The target is the molybdopterin synthase sulfur carrier subunit from Actinomycetota.

Target sequence: MAQVHFSAGLRELTEGLAQVEVDASTVRGLITALDEMFPGVGDRLSEASSVAIDGEIFTDAEYEPVSENSEVHFLDIFQGG

Starting antibody Fv, numbered sequentially along each chain: VH: QVQLTESGPGLVAPSQSLSITCTVSGFSLTSYLVHWVRQPPGKGLEWLVVIRLVGKTYYNSALKSRLSISKDNSKSQVFLKMNSLQTDDTAMYYCARGSSMAYWGQGTTLTVSS VL: DIELTQSPATLSVTPGDSVSLSCRASQSVRRRLHWYQQKSHESPRLLIKYASDLESGIPSRFSGSGSGTDFTLSINSVETEDFGMYFCQQGRSNPYTFGGGTKLEIK

All structures and outcomes here are computer predictions, not measurements.

How does the starting design respond to heavy-chain R52Q/light-chain Y50L?

Result: Predicted binding is much weaker. Heavy-chain Arg52 had hydrogen-bonded to the backbone of target Leu13, and light-chain Tyr50 to target Asp35. Leucine lacks tyrosine's hydroxyl, but the new design cannot be placed reliably, so the cause is uncertain.

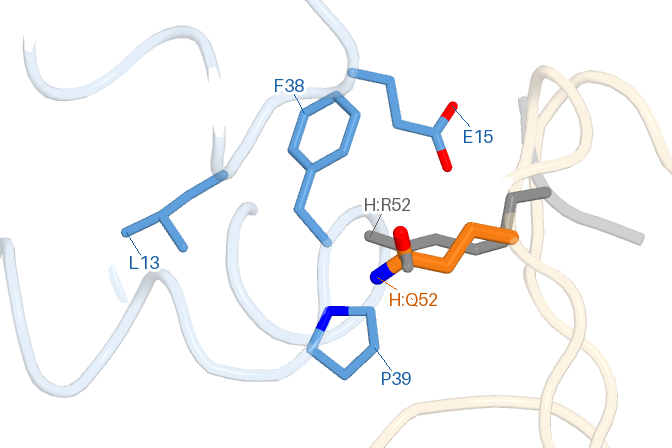
Heavy-chain R52Q, old side chain gray and new orange, with target Leu13, Glu15, Phe38 and Pro39 in blue. The close-ups each come from a single predicted structure, whose polar contacts are dashed; a bond that most other predictions lack is treated as absent in the text.

What does heavy-chain G98L/S99P do?

Result: The predicted effect is strongly negative. In the incumbent, the best design so far, heavy-chain Gly98 grazes target Glu36, while Ser99 hydrogen-bonds to target Asp35 and Glu36. No dependable structure emerges, but proline has neither a hydroxyl nor a backbone NH and probably cannot sustain that network.

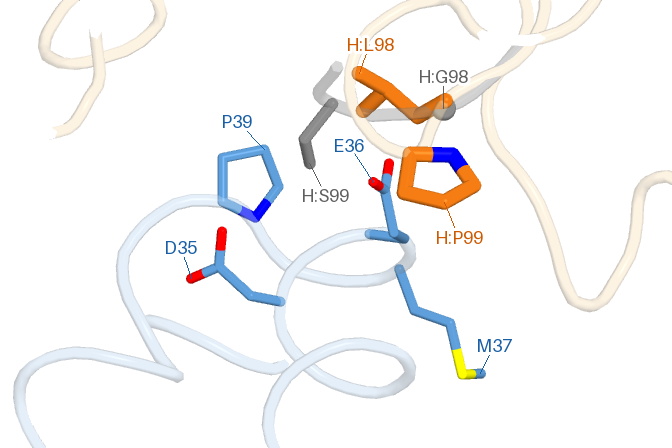
Heavy-chain G98L/S99P overlaid on the earlier pose, near target Asp35 and Glu36.

How does heavy-chain L33F/light-chain R32Q fare?

Result: It is a far poorer predicted binder. Heavy-chain Leu33 had rested against target Pro39, and light-chain Arg32 had formed salt bridges with target Asp35 and Asp43. Removing that positive charge may hurt, though the new binding geometry is unresolved.

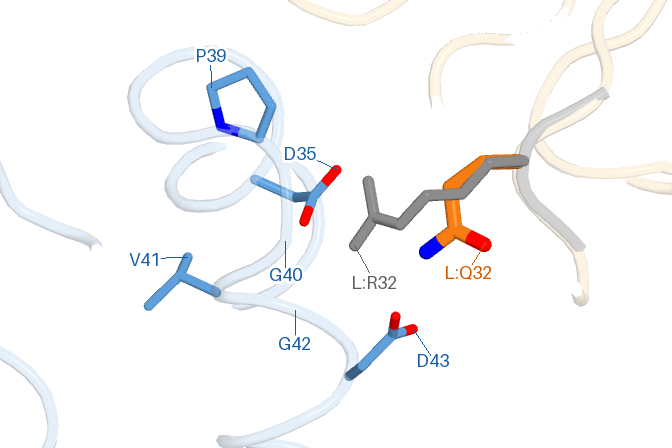
Light-chain R32Q overlaid on the earlier pose, near target Asp35, Gly40 and Asp43.

What follows from light-chain R30G/D53T?

Result: Predicted binding is weaker, and the starting design remains the incumbent. Light-chain Arg30 had paired with target Asp43, and light-chain Asp53 with target Arg28. The new contacts are uncertain, but neutral replacements cannot form these salt bridges, which may explain the decline.

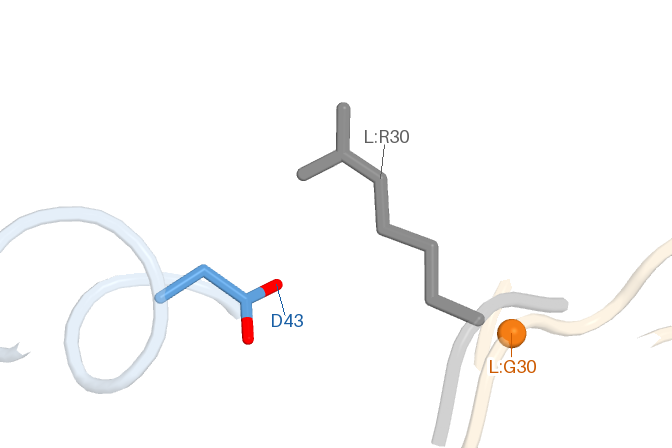
Light-chain R30G beside target Asp43.

What happens with heavy-chain R52W/L53I?

Result: This design is a far better predicted binder and becomes the incumbent. Heavy-chain Trp52 trades arginine's bond to the target Leu13 backbone for packing against target Glu15, Phe38 and Pro39. Heavy-chain Ile53 keeps the backbone bond to target Glu15 and the contact with Phe38, but touches Leu17 instead of Met37. The pair plausibly fits this largely nonpolar patch better, though neither mutation is tested alone.

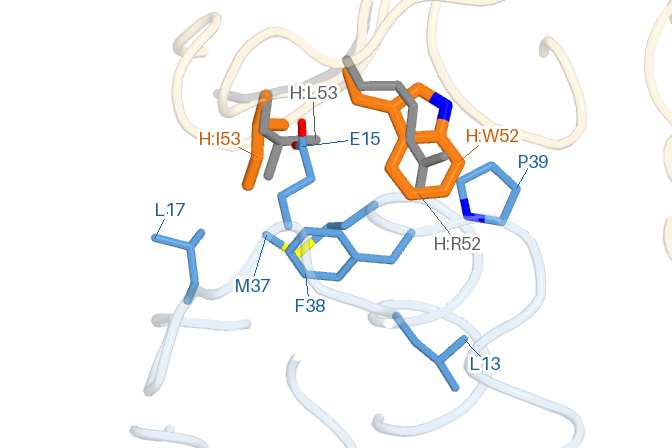
Heavy-chain R52W/L53I with target Glu15, Leu17, Phe38 and Pro39.

How does heavy-chain I53L/S100R compare?

Result: Predicted binding is much weaker. Heavy-chain Leu53 returns from target Leu17 to Met37, and heavy-chain Arg100 replaces serine's hydrogen bonds to target Glu36 with a salt bridge. The antibody shifts, and heavy-chain Ser99 loses its bonds to the Glu36 backbone. The added charge pair apparently cannot compensate.

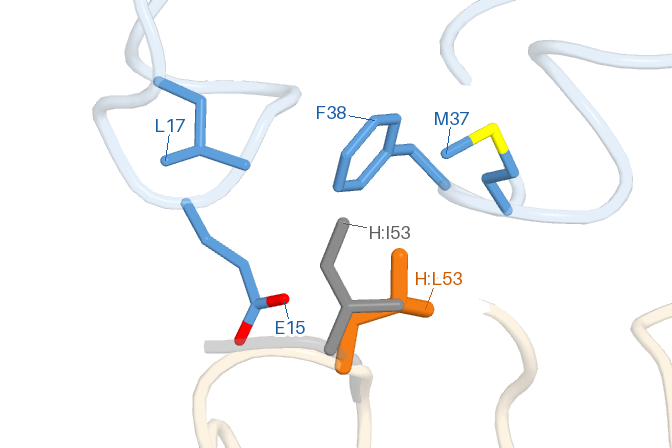
Heavy-chain I53L with target Leu17, Met37 and Phe38.

What is the effect of heavy-chain V54L/S99D?

Result: The predicted effect is sharply negative. Heavy-chain Val54 had nestled against target Glu15 and Leu17, and heavy-chain Ser99 had bonded to target Asp35 and Glu36. Aspartate could be repelled by these acidic neighbours, but there is no trustworthy pose to confirm it.

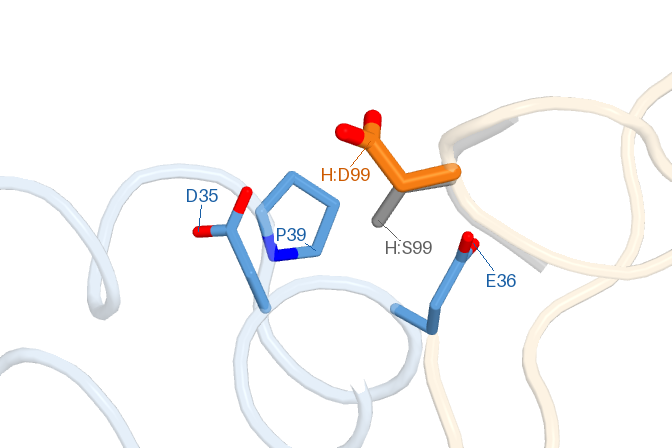
Heavy-chain S99D with target Asp35, Glu36 and Pro39.

Where does heavy-chain I53M/light-chain Y50R lead?

Result: The design is a much poorer predicted binder. It replaces heavy-chain Ile53, which lay against target Leu17 and Phe38, and light-chain Tyr50, which bonded to target Asp35. Its placement is too uncertain for contacts to explain the loss.

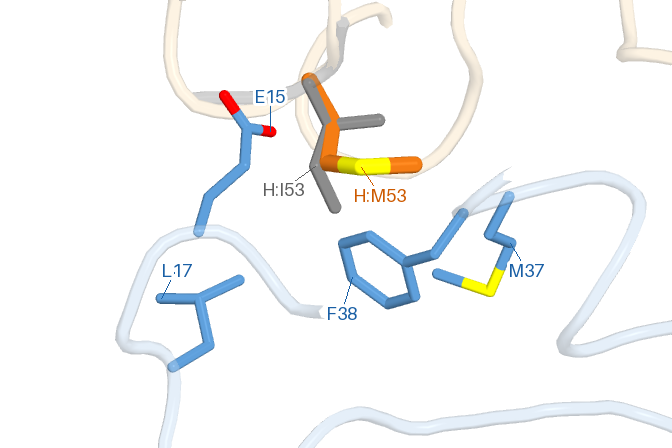
Heavy-chain I53M overlaid on the earlier pose, near target Leu17 and Phe38.

What does heavy-chain G55S/light-chain Y50N change?

Result: Predicted binding is about the same, so the incumbent stays. Heavy-chain Ser55 retains glycine's backbone bond to target Glu15. Light-chain Asn50 loses tyrosine's hold on target Asp35, and light-chain Arg30 and Arg32 lose some packing. The tyrosine contact therefore seems dispensable, unless the serine offsets its loss.

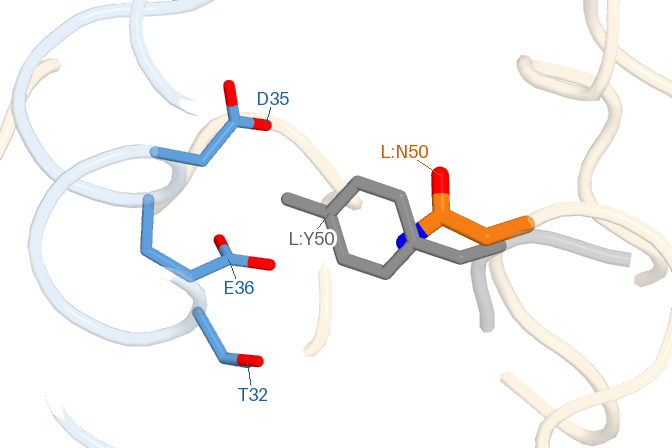
Light-chain Y50N with target Thr32, Asp35 and Glu36.

How does heavy-chain S31R/G55S fare?

Result: Predicted binding is stronger, and both mutations carry forward. Heavy-chain Ser31 had only brushed target Met37, whereas the longer arginine reaches target Met1 and hydrogen-bonds to the Glu21 backbone. Heavy-chain Ser55 keeps the bond to target Glu15, and neighbouring Lys56 gains one to the target Glu12 backbone. Either addition could contribute.

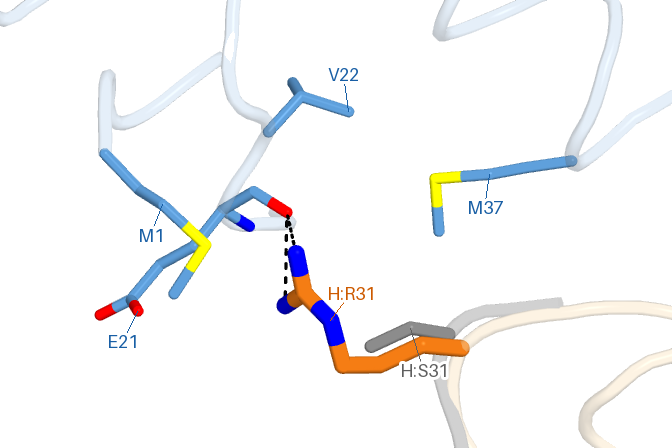
Heavy-chain S31R with target Met1, Glu21 and Met37.

What happens with heavy-chain W52R/V54P?

Result: This is a far poorer predicted binder. Heavy-chain Arg52 gains a salt bridge to target Glu15 but gives up tryptophan's contact with Phe38. Heavy-chain positions 53 to 55 all lose their backbone bonds to Glu15, and heavy-chain Lys56 releases target Glu12. Proline, lacking a backbone NH, plausibly disrupts the loop's grip on the glutamate.

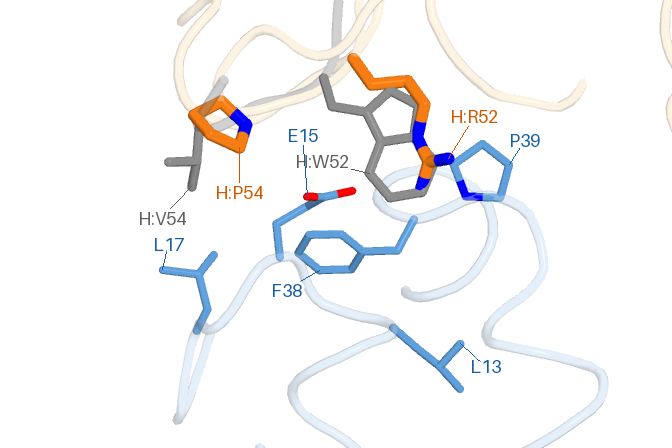
Heavy-chain W52R/V54P with target Glu15, Leu17, Phe38 and Pro39.

What follows from heavy-chain L33P/light-chain Y96L?

Result: The predicted effect is positive, making this the incumbent. Heavy-chain Pro33 keeps leucine's contact with target Pro39 and adds Met37. Light-chain Tyr96 had skimmed Pro39, and its replacement makes no lasting contact. Heavy-chain Tyr32 now meets target Glu36 and Met37, and light-chain Arg32 bonds to the target Gly40 backbone. These gains appear to outweigh contacts lost by heavy-chain Arg31, Trp52 and Ser99, though the credit cannot be divided between the mutations.

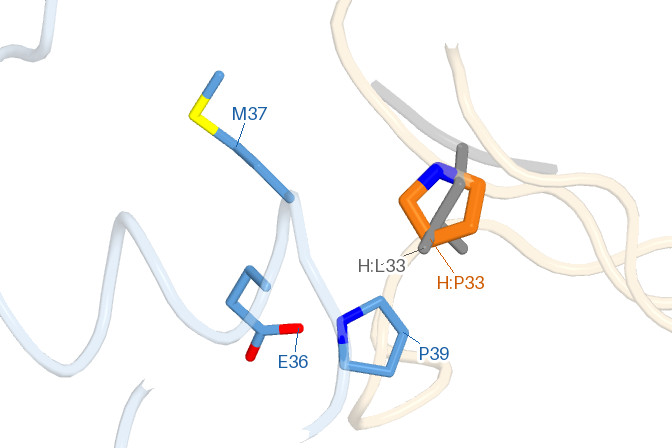
Heavy-chain L33P with target Glu36, Met37 and Pro39.

What does heavy-chain V54D/S100Y do?

Result: Predicted binding becomes far weaker. Heavy-chain Val54 had lain against target Glu15 and Leu17, and heavy-chain Ser100 had bonded to target Glu36. Aspartate might repel Glu15 and tyrosine might crowd Glu36, but without a reliable structure both ideas are conjecture.

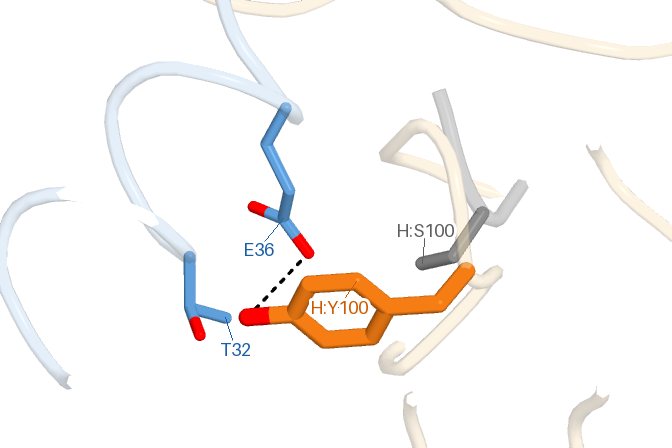
Heavy-chain S100Y with target Thr32 and Glu36.

How does heavy-chain R31S/W52R compare?

Result: Restoring these starting residues gives a poorer predicted binder. Heavy-chain Ser31 loses the bond to target Glu21 and most contact with Met37, while heavy-chain Arg52 keeps target Pro39 but leaves Glu15. Elsewhere, a bond to the target Glu36 backbone returns and one to Gly40 disappears. This supports keeping the arginine and tryptophan as a pair.

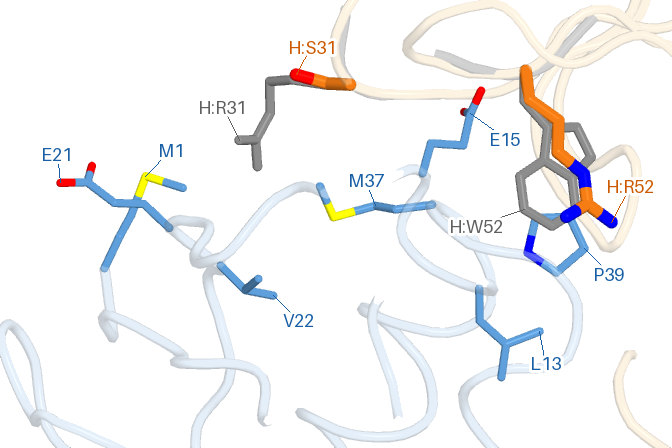
Heavy-chain R31S/W52R with target Glu15, Glu21, Met37 and Pro39.

Where does heavy-chain S55I/G98H lead?

Result: The predicted effect is strongly negative. Heavy-chain Ile55 preserves the backbone bond to target Glu15, and heavy-chain His98 presses against target Glu36 and Pro39, where glycine made little contact. Although light-chain Arg30 gains a salt bridge to target Glu47, heavy-chain Tyr32 leaves target Glu36 and Met37, and heavy-chain Ile53 leaves target Leu17. The extra bulk may displace useful packing.

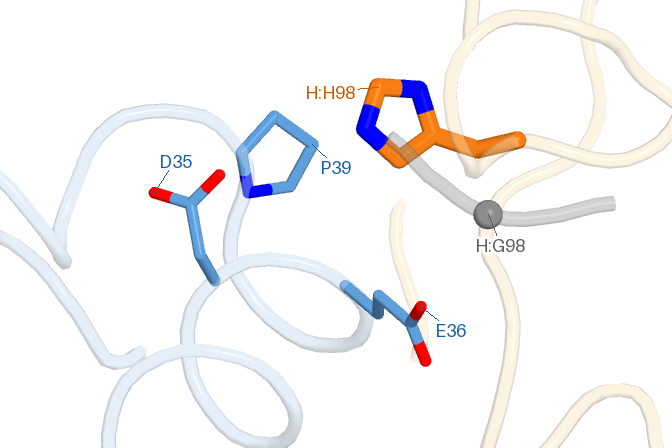
Heavy-chain G98H with target Asp35, Glu36 and Pro39.

What is the effect of heavy-chain V54Y/S100N?

Result: Predicted binding is much weaker. Heavy-chain Tyr54 keeps valine's contacts, while Asn100 still bonds to target Glu36 but no longer through its own backbone. Heavy-chain Ser99 rearranges its bonds to Glu36, and heavy-chain Ile53 and Lys56 lose target Leu17 and Glu12, respectively. Larger side chains may unsettle both loops, though these changes do not clearly explain so large a drop.

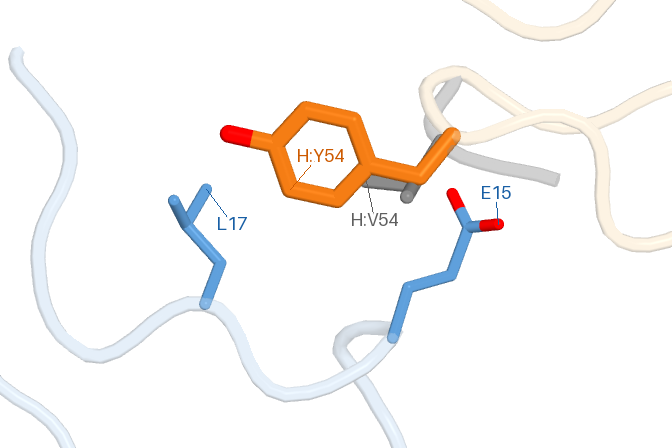
Heavy-chain V54Y with target Glu15 and Leu17.

How does heavy-chain S99Y/light-chain R32K fare?

Result: It is a far poorer predicted binder. Heavy-chain Ser99 had bonded to target Asp35 and Glu36, and light-chain Arg32 had engaged target Asp35, Gly40 and Asp43. The new arrangement is unresolved, but tyrosine may be too large, and lysine keeps the charge without arginine's broad hydrogen-bonding group.

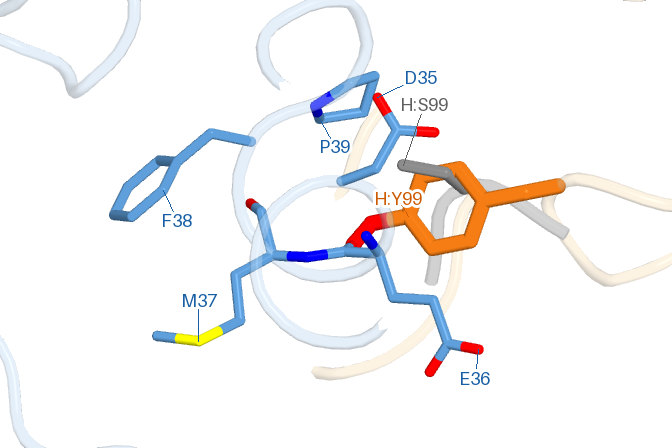
Heavy-chain S99Y with target Asp35, Glu36 and Pro39.

The best design overall carries heavy-chain S31R/L33P/R52W/L53I/G55S and light-chain Y96L. It is a far better predicted binder than the start, with a confidently modelled interface.

Final sequence: VH: QVQLTESGPGLVAPSQSLSITCTVSGFSLTRYPVHWVRQPPGKGLEWLVVIWIVSKTYYNSALKSRLSISKDNSKSQVFLKMNSLQTDDTAMYYCARGSSMAYWGQGTTLTVSS VL: DIELTQSPATLSVTPGDSVSLSCRASQSVRRRLHWYQQKSHESPRLLIKYASDLESGIPSRFSGSGSGTDFTLSINSVETEDFGMYFCQQGRSNPLTFGGGTKLEIK

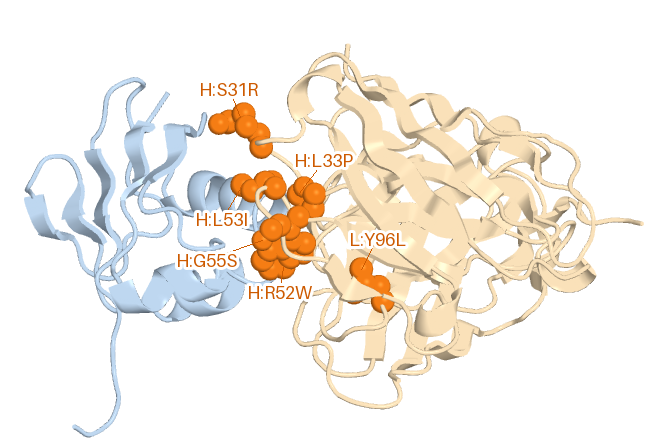
The final complex, target pale blue and binder pale orange, with side chains that differ from the start as orange spheres.

What does this target want from a binder? Because mutations come in pairs, preferences at single positions are inferences. The predictions favor nonpolar heavy-chain Trp52, Ile53 and Val54 over target Leu17, Phe38 and Pro39, with the backbone of heavy-chain positions 53 to 56 free to hydrogen-bond to target Glu15. Nearby, they favor a long heavy-chain Arg31 reaching the target Glu21 backbone, and heavy-chain Tyr32 and compact Pro33 against target Met37.

Around target Asp35 and Glu36, the predictions favor small residues: heavy-chain Gly98 and the hydrogen-bonding Ser99 and Ser100. They also favor complementary charges, with light-chain Arg30 and Arg32 facing the target's Asp35 and Asp43 patch and light-chain Asp53 facing target Arg28. They argue against neutralizing those charges, enlarging heavy-chain positions 98 to 100, or placing proline, aspartate or tyrosine at heavy-chain position 54 or 99.